# An antibody Fv against dihydroorotate dehydrogenase

The binder covers a surface of helices, strands and loops on dihydroorotate dehydrogenase from Hyphomicrobiales, where exposed hydrophobic side chains lie among charged ones. All structures and outcomes described here are predictions from a structural model, and none has been verified by experiment.

Target sequence: MTLIFKIVPRTMWQEAVDAGVFKGAPIDLTDGFIHFSTAQQVRETAAKHFSGQTDLLLAAFDAETLGEALIWEPSRGGALFPHLYDDLRPGDAIWVRELPLSDKGTHVFPELDG

Starting Fv: VH: QVQLQESGPGLVAPSQSLSITCTVSGFSIKYVNVNWVRQPPGKGLEWLGMIMYKDRKSYNSALKSRLSISKDNSKSQVFLKMNSLHTDDTARYYCARFVSFSWDYWGQGTTLTVSS VL: DIVLTQSPASLSASVGETVTITCRASGNIGIYLAWYQQKQGKSPQLLVYYADELEDGVPSRFSGSGSGTQYSLKINSLQPDDFGSYYCQHSFELPLTFGGGTKLEIK

Computed backbone of the complex, before any changes:
Amino acid sequence: MTLIFKIVPRTMWQEAVDAGVFKGAPIDLTDGFIHFSTAQQVRETAAKHFSGQTDLLLAAFDAETLGEALIWEPSRGGALFPHLYDDLRPGDAIWVRELPLSDKGTHVFPELDG
Amino acid sequence: QVQLQESGPGLVAPSQSLSITCTVSGFSIKYVNVNWVRQPPGKGLEWLGMIMYKDRKSYNSALKSRLSISKDNSKSQVFLKMNSLHTDDTARYYCARFVSFSWDYWGQGTTLTVSS
Amino acid sequence: DIVLTQSPASLSASVGETVTITCRASGNIGIYLAWYQQKQGKSPQLLVYYADELEDGVPSRFSGSGSGTQYSLKINSLQPDDFGSYYCQHSFELPLTFGGGTKLEIK
């Protein structure tokens, strides 16, 4: 099992749960795929793309169950990132946990292992 | 290495339809999004739409009823079709590659003139 | 739709001057703003992405800044090759929209 992570606002995730499908955050729709991060990438993702945001969730998925639509592609920095070229089922999440903002302005991550 | 090139009819009468072809090289259009943008003479840029993996599409809502974007992965070609042309559709039409939230490569553009 | 308002619409400056172009978004677009340069008769070229990151090959006299709703493109020590039009563009959500442009003319 290879875990990959999606950072998402609570309200957006709840809407996806209610609908039974997550089609992507607005920035996912502009790029045409759902962005994920690995355990090694997700702290940088939070710092760059979610700085200062509160009421976030961290959703973990098994990369191996997402099938052929999950493509590992280099970003402008050269590192490979998991991109899902399909809709995502919220019910396939391995777990969903809080991603709170600390008093220091950084997000506090739960255990990222399975 | 990465190149995009538009080709189109140049001059078309009002109310007619047109097709503009974007031919690419140096990357695969199977996964990478290709966008269409136009620029009327002396004016700014306007996003028209994009085509993505599995032929998923998004269009500028103001033009959606008249636009159709398609592609042929094997020929490395993306197509823009516009129906019910108006003189206001006179513009330079670009295709561009969309990667990491920006257009890093643009074609040279092709001019469409809509006139009797 | 998110509207991007650029200012000024046009400006003239001399070689060696520093100029600043601004872009204001009608809603929070975070870091998802890019800047393009378009020389007369040419296609746009990417200068800045993620609000402040320079595309490879862009001279360091160009710099982007801003977040949220307020963004700037600064050109230090203006060169003759820098005249043309400049556009901001957001990619925060669909539809993608551009600012109205800024025409930079060399005195």

Numbering runs sequentially along each chain and follows no antibody convention. Binder residues are marked heavy or light, and unmarked residues belong to the target. At the start, heavy CDR3 reaches from I27 and D31 to R76, heavy CDR1 touches I71 and Y85, and the light chain covers K48, H49 and the helix around T30. Each mutant is made from, and compared with, the current lead, which is the best design so far.

## The H49 patch and heavy CDR1

The first mutant carries Y to F at light position 32 and E to V at light position 53. The tyrosine rests against I27 and H49 and hydrogen-bonds to the latter, while the glutamate forms a salt bridge with K48. Checked in silico, the pair looks like a large downgrade. No reliable complex emerges. Losing two neighbouring polar contacts is a plausible cause, though their shares cannot be separated.

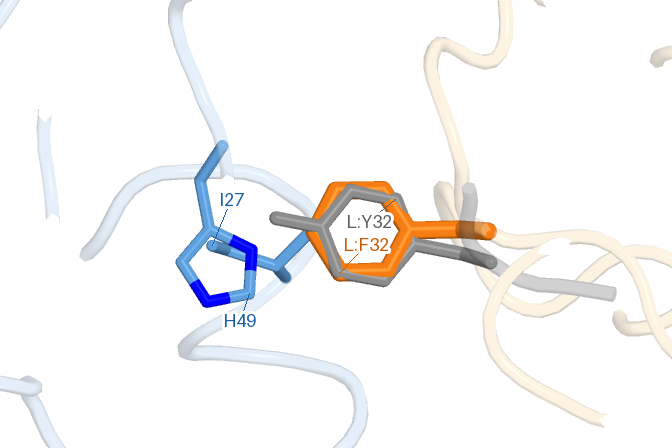
Y to F at light position 32 beside I27 and H49, with the old side chain gray, the new one orange and target residues blue. Throughout, dashed lines are the polar contacts of just the one model drawn; the text follows the consensus of the predictions, so the two can differ.

The next combines Y to R at heavy position 31 with F to Y at light position 92. The old tyrosine lies against I71 and Y85, and the phenylalanine only grazes P26, I27 and T30. When introduced into this binder, the edits improve predicted binding, and the mutant becomes the current lead. Heavy R31 keeps both packing partners and adds a salt bridge to E73, while light Y92 settles onto P26 and I27, bonding backbone to backbone with I27. Either could explain the gain. Elsewhere, heavy S100 gains a hydrogen bond to R76 and heavy F101 loses one to D31.

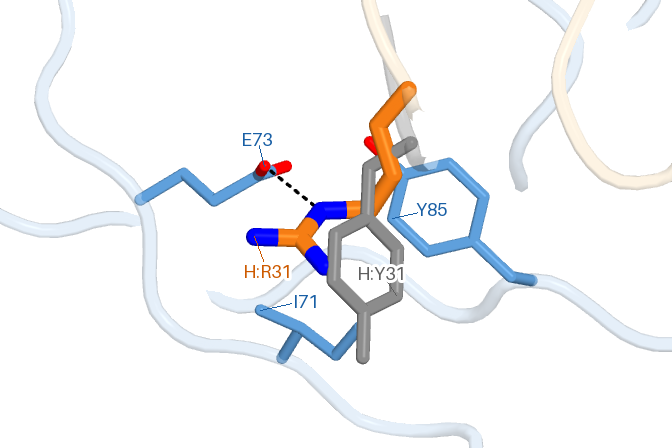
Y to R at heavy position 31, with I71, E73 and Y85.

N to F at heavy position 33 comes with S to A at heavy position 100. The asparagine hydrogen-bonds to the D31 backbone, and the serine to R76. On this target, the probable result is severe impairment. The binder cannot be placed with confidence, perhaps because both polar side chains are gone or because the ring crowds the target backbone.

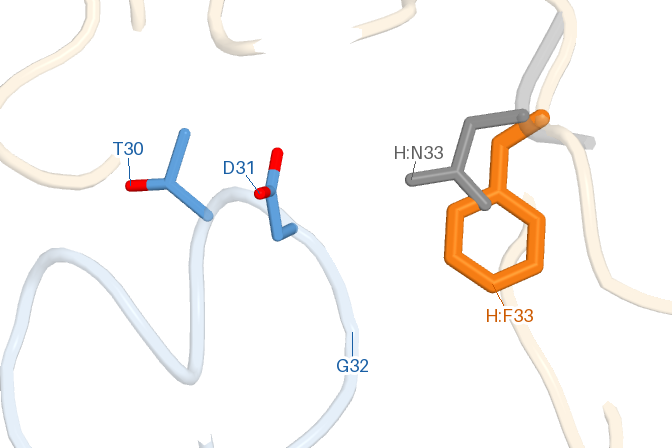
N to F at heavy position 33, with T30, D31 and G32.

A single edit, R to K at heavy position 31, replaces the arginine that touches I71, Y85 and E73. The thing to know about it is that it weakens the modelled interaction. Lysine retains only I71, suggesting that positive charge alone cannot replace arginine's reach and flat guanidinium group.

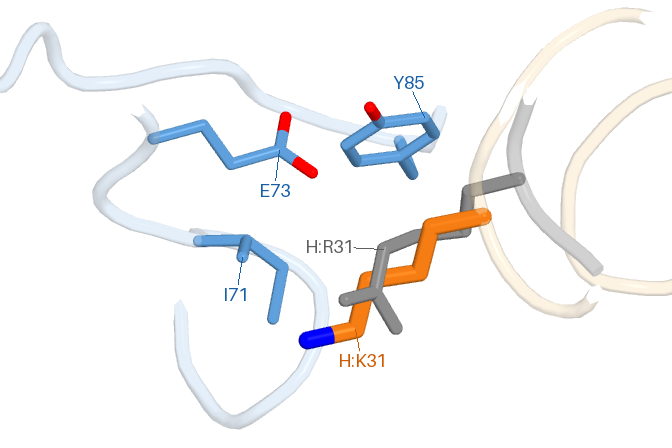
R to K at heavy position 31, with I71, E73 and Y85.

## Heavy CDR3 between I27 and R76

F to L at heavy position 101 is paired with S to W at heavy position 102. The phenylalanine sits against I27, T30, D31 and H35, and the serine hydrogen-bonds to R76. In silico, this looks like a major downgrade. The model finds no dependable arrangement. Tryptophan may fit poorly beside R76, but neither edit is isolated here.

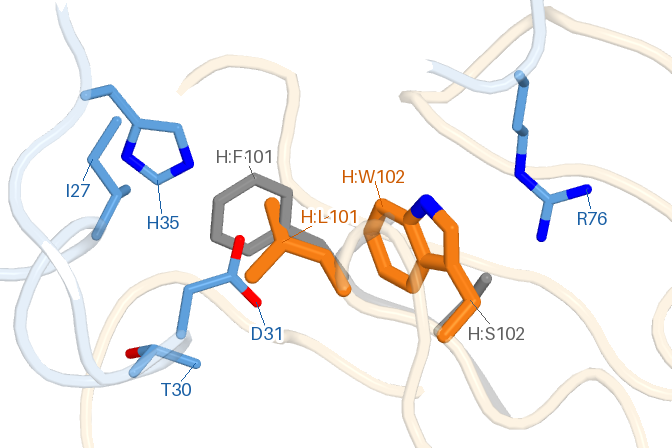
F to L at heavy position 101 and S to W at heavy position 102, overlaid on the earlier pose with I27, D31, H35 and R76.

S to Y at heavy position 100 enlarges a residue that touches and hydrogen-bonds to R76. In this binder, it has no clear effect on predicted binding. The tyrosine lies against S75, R76 and H83, bonding to H83 and, through its backbone, to D31. There seems to be room for a ring, although the contacts do not explain why it brings no gain.

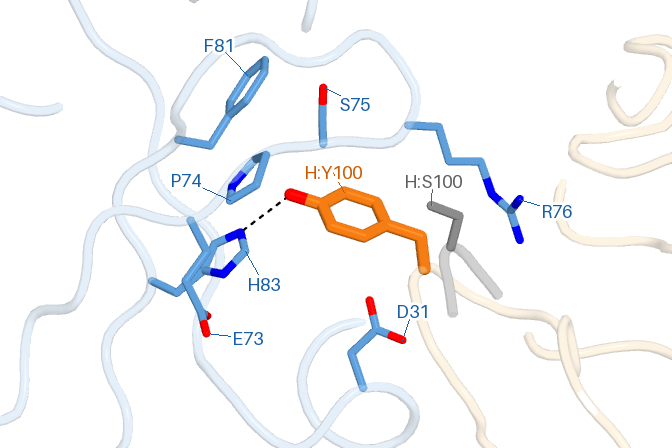
S to Y at heavy position 100, with neighbours including D31, S75, R76 and H83.

F to L at heavy position 101 returns with Y to E at light position 49. The first ring contacts I27, T30, D31 and H35, while the second, in the framework, leans on R76. The probable effect on binding is a large impairment. No trustworthy pose results. Glutamate might complement the charge of R76, but it may be a poor substitute for an aromatic face.

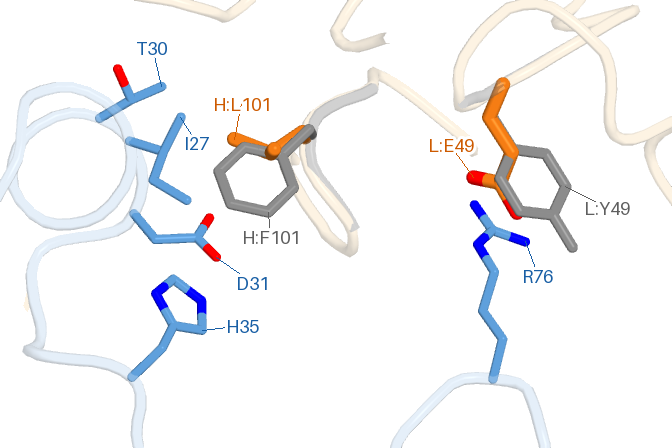
F to L at heavy position 101 and Y to E at light position 49, overlaid on the earlier pose with I27, D31, H35 and R76.

Another mutant joins S to Y at heavy position 102, which bonds to R76, and Y to Q at light position 92, which covers P26 and I27. Together they leave the predicted interaction about where it was. Heavy Y102 keeps the bond and also presses against R76, while heavy S100 lets go of that arginine and light Q92 only skims the helix. Gains and losses may cancel, or both may be small.

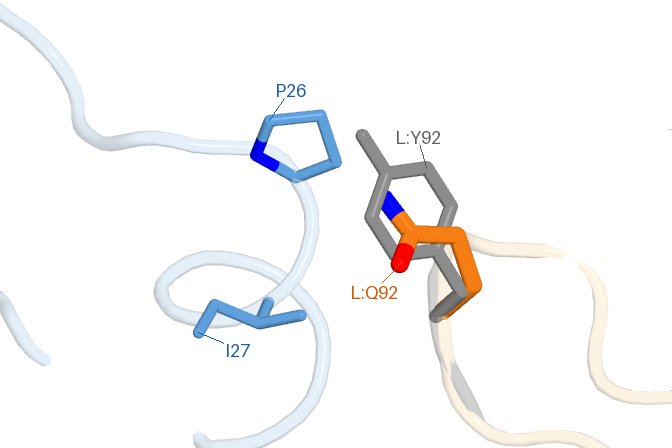
Y to Q at light position 92, with P26 and I27.

## The CDR1 loops and their neighbours

Y to R at light position 32 changes only the tyrosine that spans I27 and H49. Checked computationally, it looks like a steep downgrade. The arginine keeps I27 and pairs with D31 but abandons H49. The binder also shifts, pulling heavy R31 from I71 and E73, so the new salt bridge apparently costs more than it supplies.

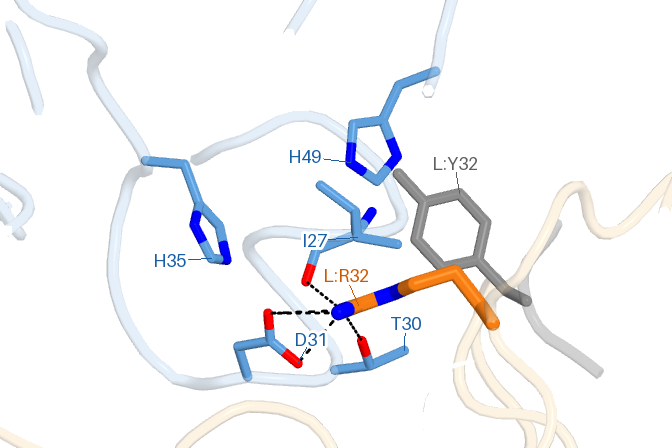
Y to R at light position 32, with I27, T30, D31, H35 and H49.

R to A at heavy position 31 accompanies Y to W at light position 92. The arginine engages I71, E73 and Y85, and the tyrosine P26 and I27. Once introduced, these edits impair predicted binding. Alanine touches only Y85, and tryptophan only I27, without the backbone bond. Thinner contact at either site could be responsible.

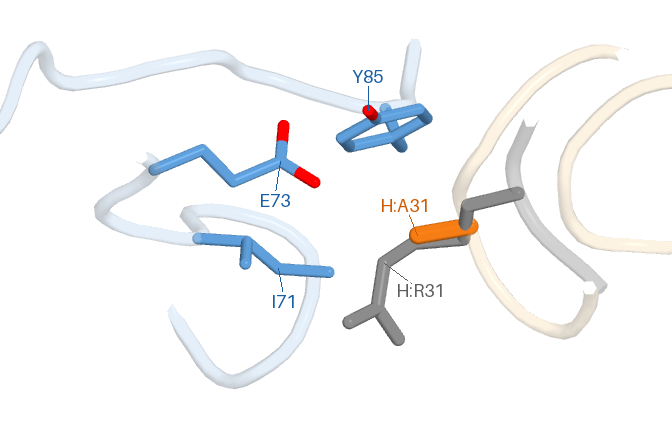
R to A at heavy position 31, with I71, E73 and Y85.

S to W at heavy position 102 now joins Y to S at light position 32, replacing a partner of R76 and the ring against I27 and H49. Severe impairment is the probable outcome. The binding geometry is uncertain, but serine is presumably too short to cover the tyrosine's patch, and the tryptophan may add crowding.

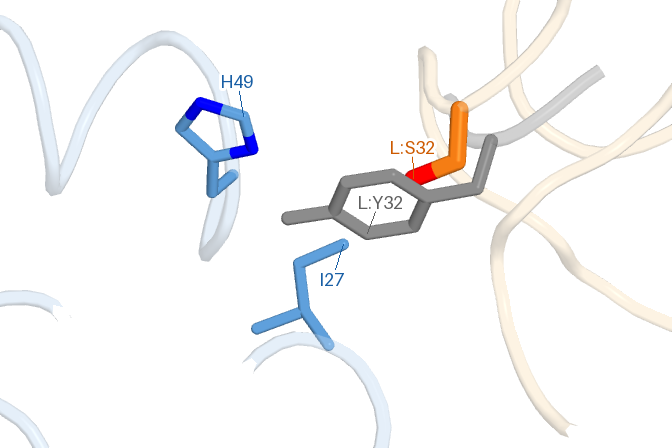
Y to S at light position 32, with I27 and H49.

The same residues, with the same partners, next undergo S to T at heavy position 102 and Y to L at light position 32. This combination weakens the computed interaction. Threonine preserves the bond to R76, although heavy S100 loses its own. Leucine holds I27, but neither it nor light Y50 rests on H49, which may account for much of the decline.

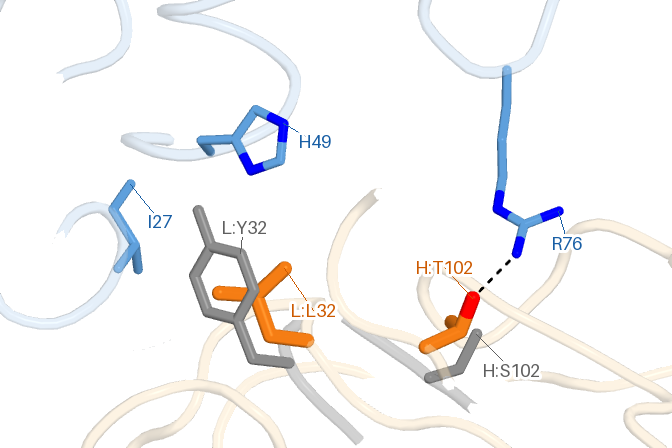
Y to L at light position 32 and S to T at heavy position 102, with I27, H49 and R76.

Y to L at light position 32 is then combined with E to W at light position 53, altering the residues that meet I27, H49 and K48. In silico, the mutant looks like a large downgrade. It yields no credible pose. Leucine cannot hydrogen-bond to H49 and tryptophan cannot form a salt bridge with K48, so this patch probably loses its polar partners.

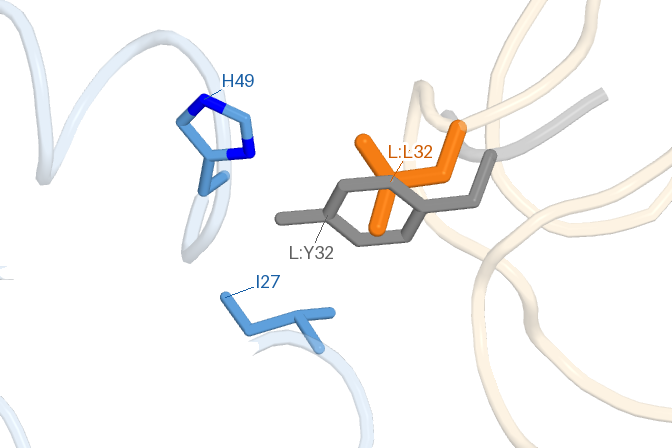
Y to L at light position 32, with I27 and H49.

N to D at heavy position 33 and E to D at light position 53 alter the partners of the D31 backbone and of K48, respectively. Placed in this binder, they have little effect on expected binding. Light D53 still reaches K48, suggesting that charge matters more than length there. Heavy D33 puts a negative charge close to D31, and the contacts leave its tolerance unexplained.

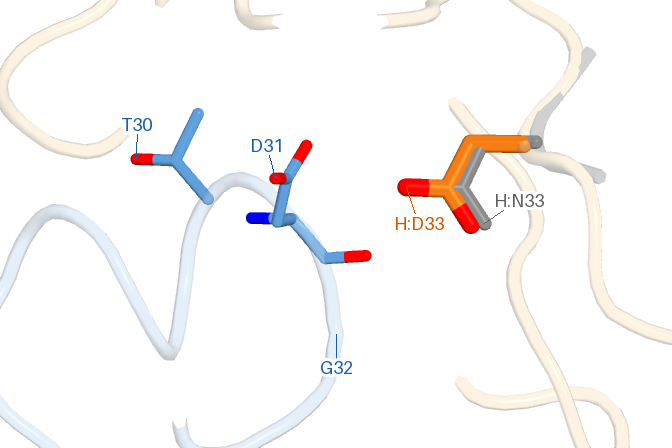
N to D at heavy position 33, with T30, D31 and G32.

## Heavy CDR2 near G32

R to L at heavy position 56 replaces an arginine that merely brushes G32. Against this target it is a probable improvement, and the edit joins the current lead. Leucine makes no persistent contact with the target, so direct contacts do not explain the gain. An indirect effect on loop shape or charge is possible.

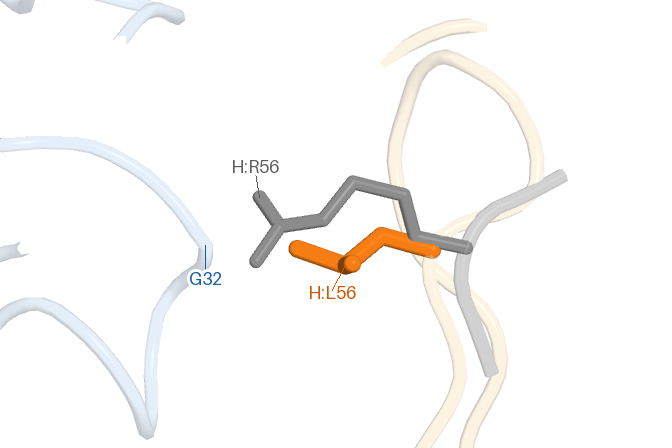
R to L at heavy position 56, with G32.

M to N at heavy position 52 comes with S to D at heavy position 102. In the current lead, the methionine lightly touches L29 through G32, and the serine bonds to R76. The net effect is to weaken the predicted interaction. Heavy N52 has no stable contact, and heavy D102 scarcely meets R76 despite its opposite charge. Heavy K54 gains a salt bridge with D86, but heavy N33, V99 and S100 lose hydrogen bonds, which probably outweighs it.

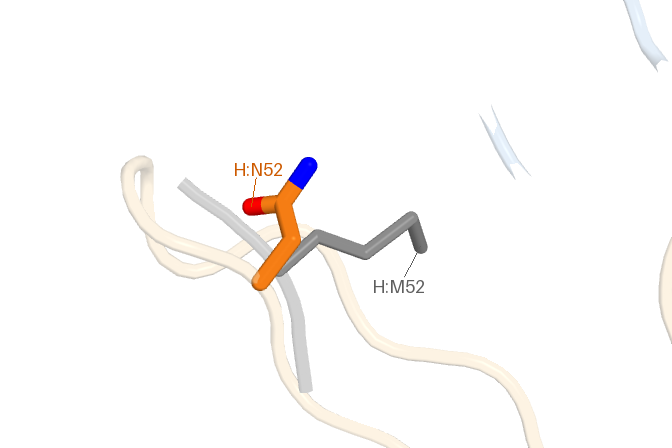
M to N at heavy position 52, with the old binder overlaid on the new pose and no target residue near enough to draw.

## The tip of heavy CDR3

S to D at heavy position 100 is combined with F to L at heavy position 101. The serine engages R76, and the phenylalanine I27, T30, D31 and H35. Checked in silico, the pair looks like an upgrade, and both edits enter the current lead. Heavy D100 lies along S75 and R76, with hydrogen bonds to R76 that involve each residue's backbone. Heavy L101 keeps all the ring's partners except H35, while light Y92 trades packing against I27 for a backbone bond to T30. A closer fit around R76 may explain the gain, though neither edit is tested alone. The result also suggests that leucine's companion edits drove its earlier setbacks.

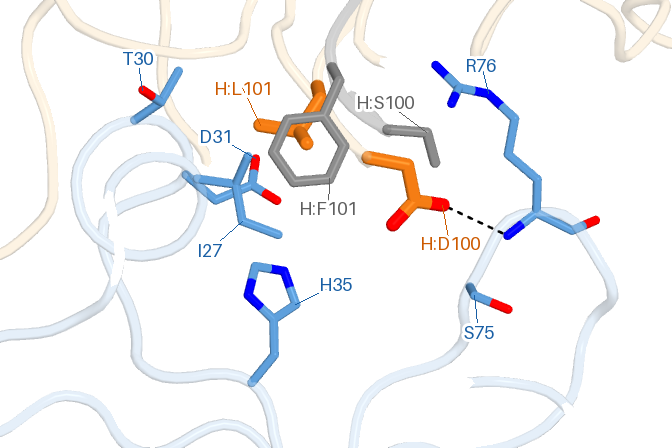
S to D at heavy position 100 and F to L at heavy position 101, with I27, T30, D31, H35, S75 and R76.

L to A at heavy position 101 shortens the side chain resting on I27, T30 and D31. The thing to know here is that the modelled interaction weakens greatly. Alanine hardly reaches I27 and D31, and a new salt bridge from heavy D100 to R76 does not compensate. The site appears to need substantial hydrophobic bulk.

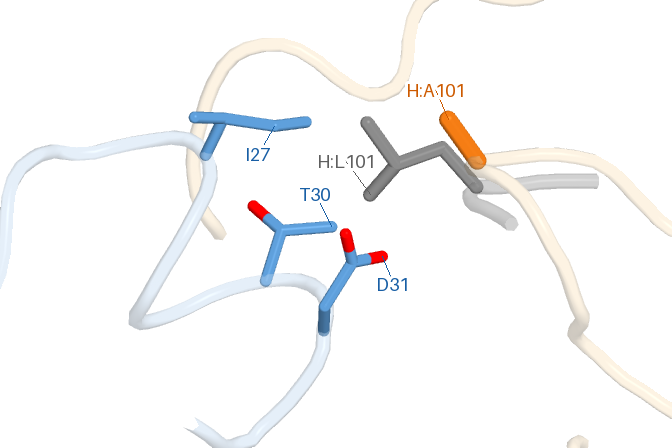
L to A at heavy position 101, with I27, T30 and D31.

## What the target wants from a binder

The best design carries Y to R at heavy position 31, R to L at heavy position 56, S to D at heavy position 100, F to L at heavy position 101 and F to Y at light position 92. It is predicted to be a far better binder than the start, with a confidently modelled interface.

Final Fv: VH: QVQLQESGPGLVAPSQSLSITCTVSGFSIKRVNVNWVRQPPGKGLEWLGMIMYKDLKSYNSALKSRLSISKDNSKSQVFLKMNSLHTDDTARYYCARFVDLSWDYWGQGTTLTVSS VL: DIVLTQSPASLSASVGETVTITCRASGNIGIYLAWYQQKQGKSPQLLVYYADELEDGVPSRFSGSGSGTQYSLKINSLQPDDFGSYYCQHSYELPLTFGGGTKLEIK

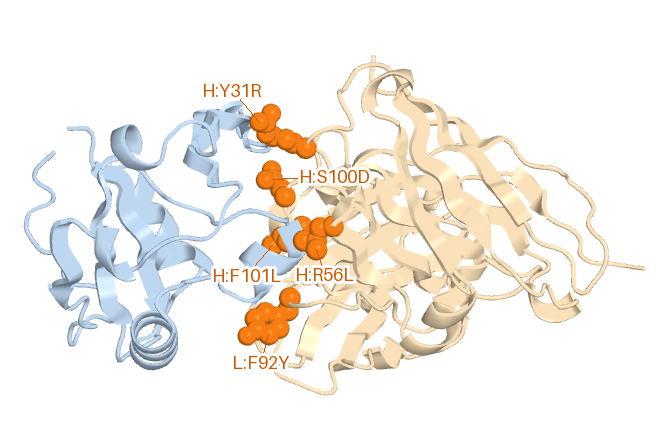
The final complex, with the target pale blue, the binder pale orange and side chains that differ from the start as orange spheres.

At the centre, the predictions favor a sizeable hydrophobic residue, leucine or phenylalanine, at heavy position 101 against I27, T30 and D31. They favor surrounding R76 with heavy V99, D100 and S102, the ring of light Y49 and the charge of light E55. Tyrosine suits light position 32, apparently because it both covers I27 and bonds to H49, and an acidic residue at light position 53 suits K48.

Toward the edges, the predictions prefer arginine to lysine at heavy position 31, where it lies across I71 and Y85, although its salt bridge to E73 is absent from the final model. Tyrosine at light position 92 fits against P26, and leucine is preferred to arginine at heavy position 56 for reasons that remain unclear.

The predictions argue most directly against alanine at heavy position 101 and against replacing light Y32. Tryptophan or aspartate at heavy position 102, phenylalanine at heavy position 33, glutamate at light position 49 and uncharged residues at light position 53 are also suspect, though they appear only in paired edits. A new salt bridge seems a poor trade on this surface when it comes at the cost of established packing.